Our target is an ArsR-family DNA-binding transcriptional regulator from Paenibacillus: MDPTKEEIKIAANLLKAISHPVRLRIVKVLAEQNSCNVSFLQDCMGLPQSTVSTHLQKLRTFGVVGVKRKSTEVAYSLNNQQVKQIITLLFPKYVTHHDDM

We start from this 70-residue minibinder: PDEDELIIKMLEVVMKNAGDNPEEVEKALDELAEELREALKDMDDDDDDFNPETLIKILKAIAKRMLEES

The predicted pose of the binder on its target:
């Protein structure tokens, strides 16, 4: 069964979402930390707030990242099961780390 | 196939159709990567931060990990 043109387009869009170096690193950090705010990502990545916020918004639009409001803080987390599976395959050390709790 | 497994299922089909020959598997993955790249060119977007080389690397890394787990 060959992939349809529509399946190729859906897959390409999702792969595009995580195929940018900044966005891939955001996704990797979110897999490690369960959730992060923008300040944590800025400090971890050494990038301006505007750059991190732009890529987080793109990840939200792609359906990769969700947002949770806790009091006055906004936290981001992975919100896409296929992306979680892909990150587990690519970086198993980072995802399996929390199993020693 | 549902969207939660679309990429994994695409890779399974492509690799199964290529057979057991590693050279044929690599060629099939290159062809899939080109189809994905062409689909992105047809999309109307301005993401100049996007690097298609990273997409190809990620696709091949996923396939490699799937072979290691099978």

The site is mostly helical. The binder's first two helices lie against the target's N-terminal helix, around Ile8, Ala11 and Ala12, and the first also reaches target Gln82. An acidic binder loop faces target Lys16 and Arg23, while the third helix runs from target Leu15 and Ser19 to Ile86, Leu89 and Leu90.

Every structure and binding outcome here is a computer prediction, and nothing has been measured. We compare each mutant with the best design so far, which we call the template.

Let's begin with L55E, in the binder's third helix, where Leu55 rests against target Leu15. When we model it, the complex is greatly destabilized. Glu55 meets target Ser19 instead, and the binder repositions, losing first-helix contacts. The likely cost is putting a charge where two leucines shielded each other from water. We keep the leucine.

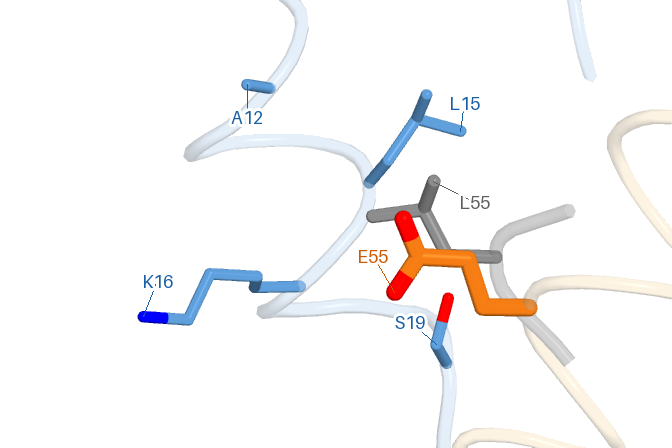
L55E beside target Ala12, Leu15, Lys16 and Ser19, with the old side chain gray, the new one orange and target residues blue. These views use one predicted model apiece and draw its polar contacts as dashes; some don't hold up in repeat predictions, and the text doesn't count them.

Next is E3D, in the first helix, where binder Glu3 makes a backbone hydrogen bond to target Gln82. Think of this substitution as neutral for predicted binding. Asp3 makes the same bond, which presumably needs no particular side-chain length. The template stays as it is.

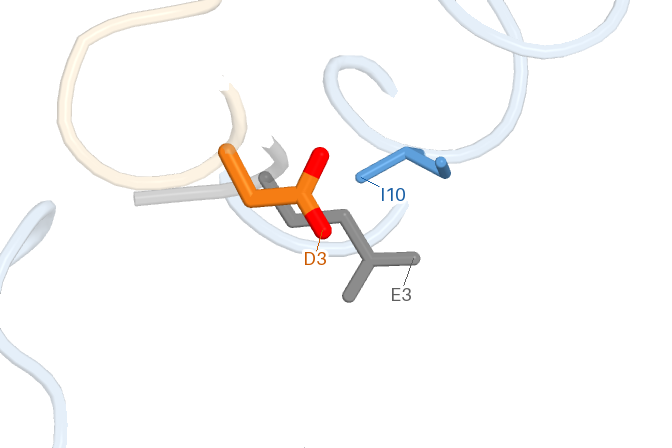
E3D, shown with target Ile10.

One turn along, we have L6Q. Binder Leu6 lies against target Glu7, Ile10 and Ala11, with a backbone hydrogen bond to Gln82. If we introduce glutamine, binding is expected to weaken. Gln6 preserves these contacts except the one with Ala11. A polar amide is probably a poorer cover for this largely nonpolar patch, and we leave it behind.

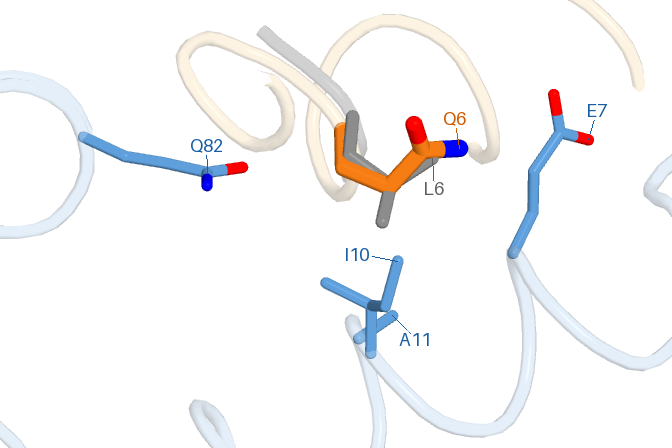
L6Q among target Glu7, Ile10, Ala11 and Gln82.

L6F gives the same leucine's place, against target Ile10 and Ala11, to an aromatic ring. This variant is predicted to associate less readily than the template. Phe6 finds no lasting partner, and as the binder moves, its Ile7 leaves target Ala11 and Leu14. Taken with glutamine, this suggests that shape matters as well as hydrophobicity. Leu6 stays.

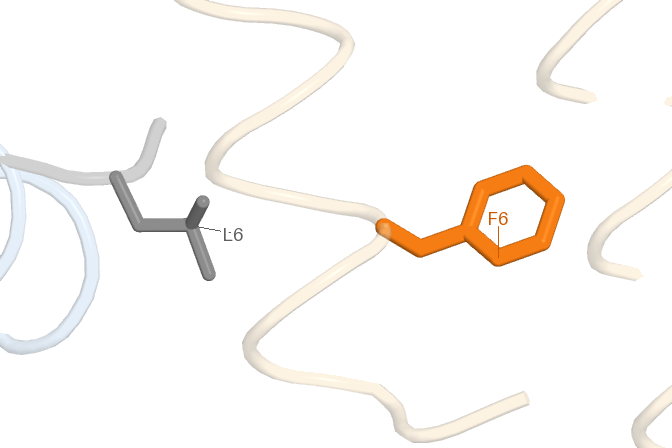
L6F, with the old binder overlaid on the new pose and no target residue near enough to draw.

Now take I7S. Binder Ile7 nestles among target Ala11, Leu14, Leu15 and Gln82, and also makes a backbone hydrogen bond to Gln82. By the prediction, this mutant should bind less avidly than the template. Ser7 holds no stable contact, and the binder settles differently. Serine is probably too small and polar to fill that space, so we keep isoleucine.

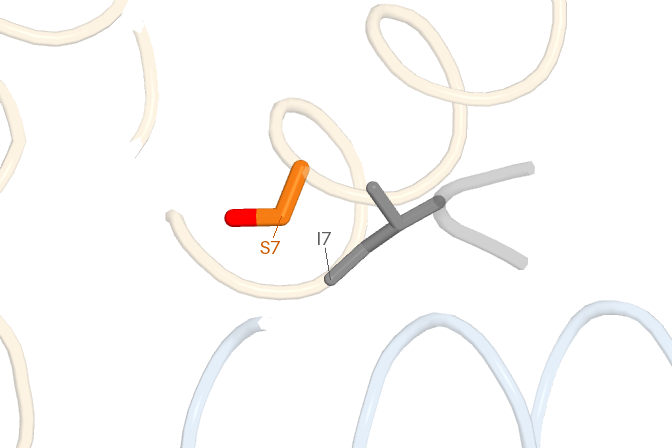
I7S, with the old binder superimposed on the new pose and no target residue in drawing range.

With E3L we return to binder Glu3 and its backbone bond to target Gln82. In the modeled complex, stability is essentially unaffected. Leu3 just grazes target Lys16, and the binder adopts another placement, losing Leu6 contacts while its Asp4 forms a salt bridge with Lys16. So a change of pose need not be costly in itself. The template is unchanged.

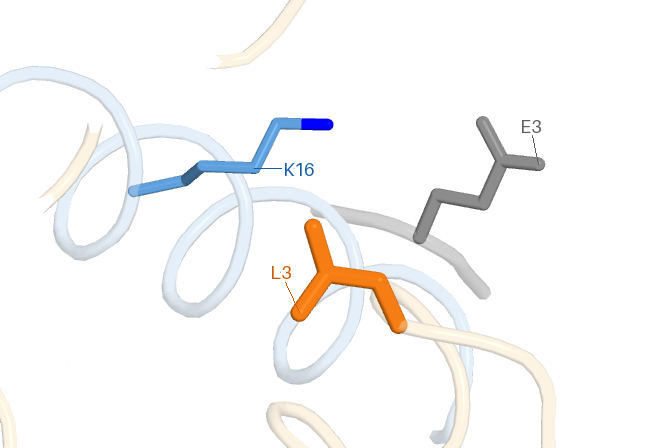
E3L near target Lys16, with the old binder laid over the new pose.

N51D adds an acid to the binder's loop, where Asn51 has no consistent target partner. We can count this as neutral for computed binding. Asp51 touches target Pro21 and forms a backbone-to-backbone hydrogen bond with Ser19. The binder also moves, exchanging first-helix contacts for others, including salt bridges to target Lys16. Gains and losses appear to cancel, and Asn51 remains.

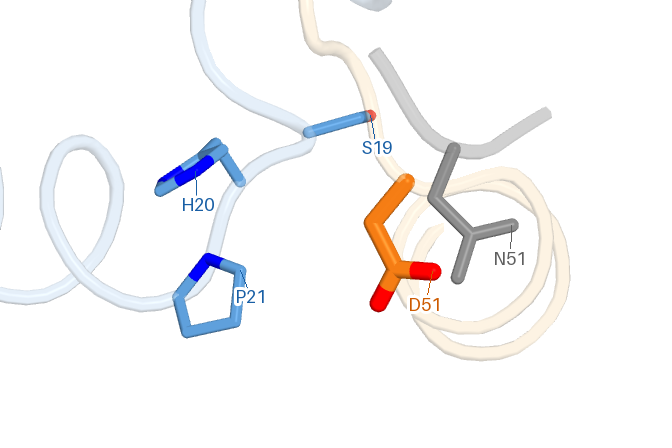
N51D alongside target Ser19, His20 and Pro21.

In the second helix, E35L replaces a glutamate that leans on target Ile8. If we put leucine here, predicted binding stays about the same. You might expect it to suit a nonpolar neighbor, but the binder rearranges and Leu35 makes no persistent contact. The original contact seems dispensable, and we continue with the same template.

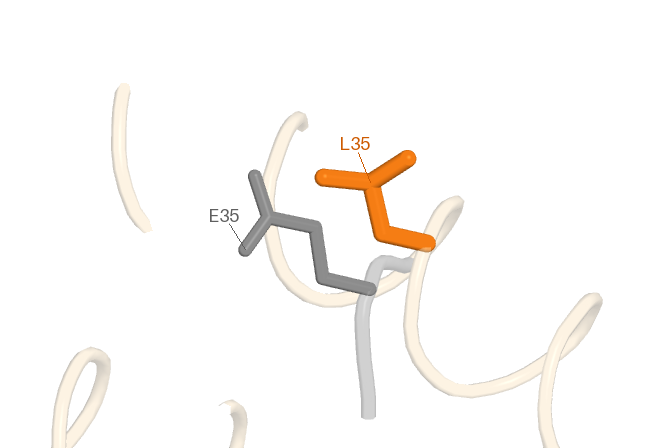
E35L, with the old binder overlaid on the new pose and no target residue close enough to show.

I7E brings us back to the isoleucine tucked against target Ala11, Leu14 and Leu15. The model has this variant associating less readily than the template. The binder is displaced, and its Glu7 only brushes target Ala12 and Lys16. Both serine and glutamate give up the original packing, which suggests the position needs nonpolar bulk. We retain Ile7.

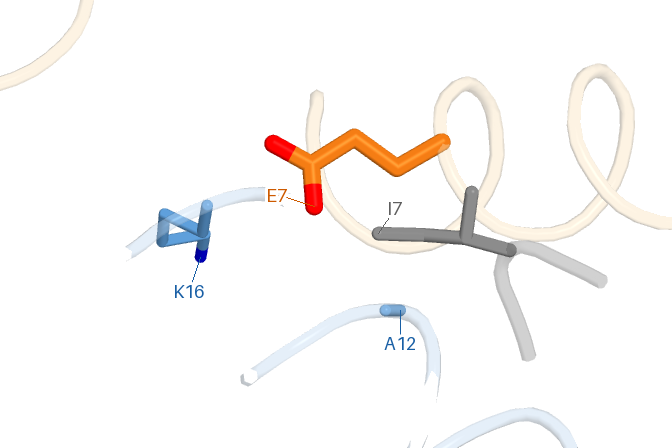
I7E near target Ala12 and Lys16, with the old binder superimposed on the new pose.

Consider F50N, in the loop, where binder Phe50 lies against target Lys16. We expect this mutant to bind less avidly than the template. Asn50 hardly reaches the lysine, and binder Arg65 loses target Pro92. Lysine has a long hydrocarbon stem, which a ring probably covers better than a short amide can. Phenylalanine stays.

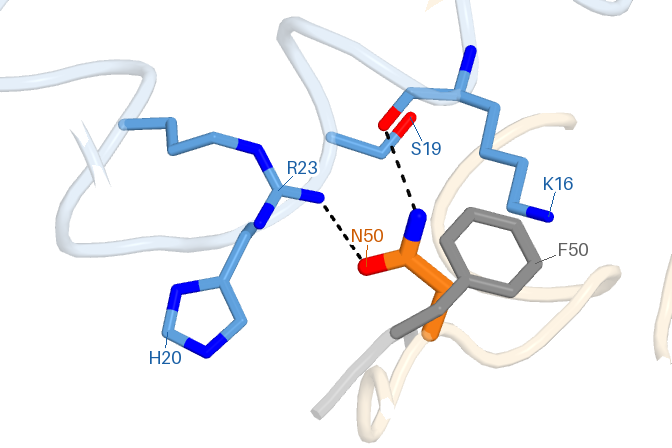
F50N with target Lys16, Ser19, His20 and Arg23.

Target Lys16 also forms a salt bridge with the binder loop's Asp45, which we change in D45W. Once this is modeled, the complex is about as stable as before. Trp45 has no regular contact, but in the altered pose binder Glu3 and Asp4 pair with Lys16, perhaps compensating. We do not carry it forward.

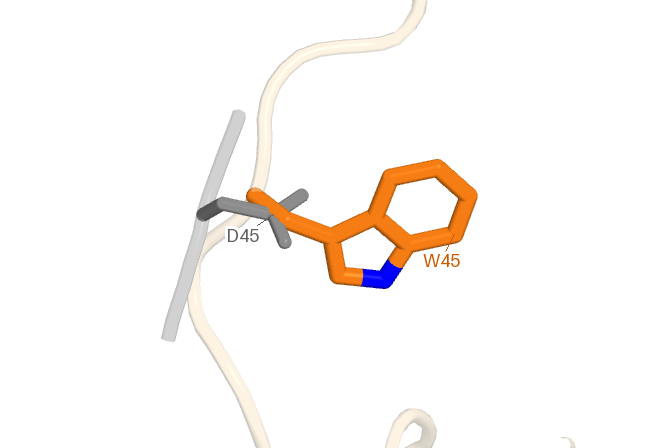
D45W, with the old binder laid over the new pose and no target residue near enough to appear.

V13N sits in the first helix, where binder Val13 only skims target Met1. Think of it as a predicted upgrade to binding. Asn13 is just as distant a partner for Met1, so its own contacts don't explain the gain. Elsewhere, binder Asp4 gains a backbone hydrogen bond to target Gln82, Asp49 hydrogen-bonds to target His20, and Met43 reaches target Ala12, though contacts with target Ile8 and Ile18 are lost. The effect may be indirect. This mutant becomes the template.

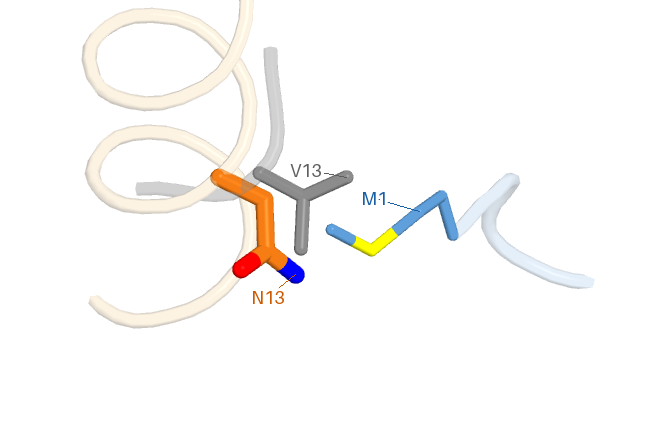
V13N and target Met1.

On that background we try I62L, in the third helix, where binder Ile62 touches target Ile86 and Leu90. If this isomer goes in, computed binding weakens. Leu62 keeps both partners and adds target Leu89, with mixed changes elsewhere, so the contacts offer no clear explanation. Isoleucine's branching may simply fit better, and we keep it.

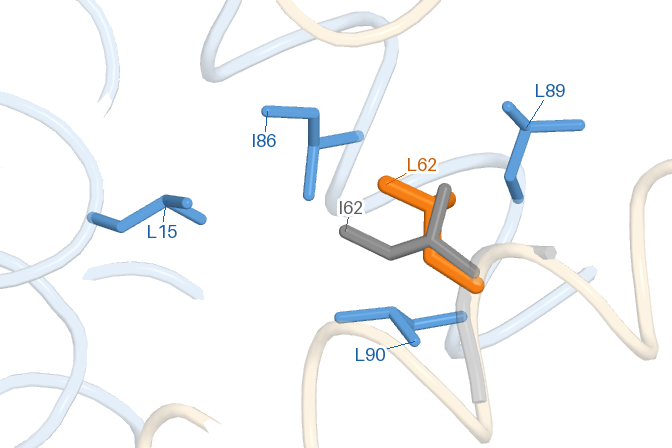
I62L among target Leu15, Ile86, Leu89 and Leu90.

Next comes L36F, in the second helix, where the template's Leu36 sits over target Ala11 and Ala12. Here we have a variant predicted to associate more readily than the template. Phe36 keeps both alanines and extends to target Ile8 and Leu15. Binder Met10 and Leu59 also gain contacts, while some others lapse. The small alanines plausibly leave room for a ring to span the larger hydrophobic residues around them. Our template now carries V13N and L36F.

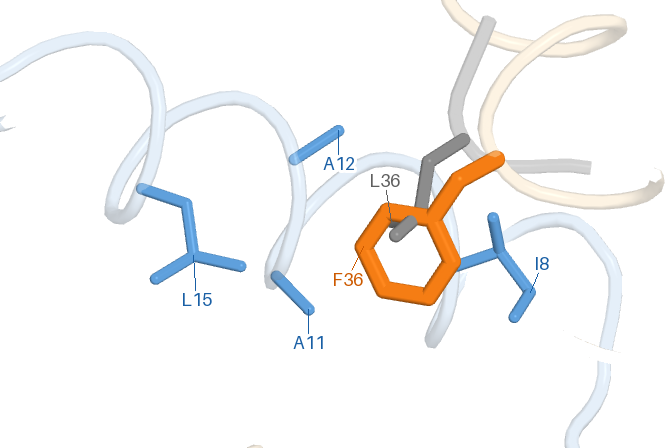
L36F with target Ile8, Ala11, Ala12 and Leu15.

E5N changes a first-helix glutamate that lies at the fringe of target Gln82. According to the model, this mutant should bind about as avidly as the template. Asn5 lightly touches target Gln82 and Gln85. So peripheral a residue probably contributes little, charged or not, and we stay with Glu5.

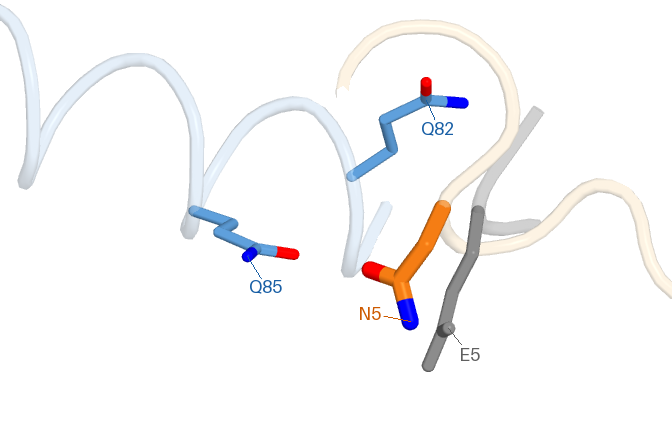
E5N beside target Gln82 and Gln85.

In M43R, we replace a binder loop methionine that lies across target Lys9, Ala12 and Asn13. When arginine is modeled there, the complex is destabilized. Arg43 keeps no firm contact, binder Asp49 loses its hydrogen bond to target His20, and Leu59 leaves target Leu15. Losing methionine's nonpolar packing and bringing a positive charge toward Lys9 could both contribute. Met43 stays.

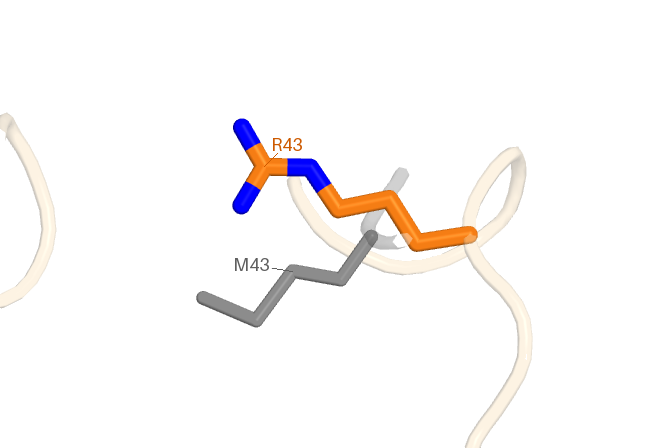
M43R, with the old binder overlaid on the new pose and no target residue within drawing distance.

The best design overall, then, carries V13N and L36F, with a confidently modeled interface and better predicted binding than our starting point: PDEDELIIKMLENVMKNAGDNPEEVEKALDELAEEFREALKDMDDDDDDFNPETLIKILKAIAKRMLEES

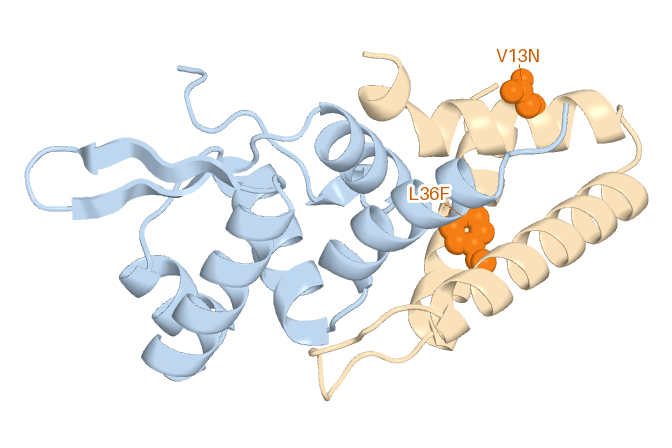
The whole final complex, with the target pale blue, the binder pale orange and the V13N and L36F side chains as orange spheres.

So what does this target want? The predictions favor well-fitted nonpolar side chains along its N-terminal helix: binder Leu6 against target Ile10 and Ala11, Ile7 and Leu55 against target Leu15, and an aromatic ring at binder position 36 spanning target Ile8 to Leu15. In the loop they favor Met43 by target Lys9 and Ala12, and Phe50 against target Lys16. They prefer isoleucine to leucine at binder position 62, facing target Ile86 and Leu90, and asparagine to valine at 13, for less obvious reasons.

Binder positions 3, 5, 35, 45 and 51 tolerate the substitutions we tried, even one that removes a salt bridge. What the predictions advise against is putting polar or charged residues at the nonpolar anchors, above all glutamate at binder position 55, and assuming that any hydrophobe will do: phenylalanine helps computed binding at position 36 and hurts it at 6.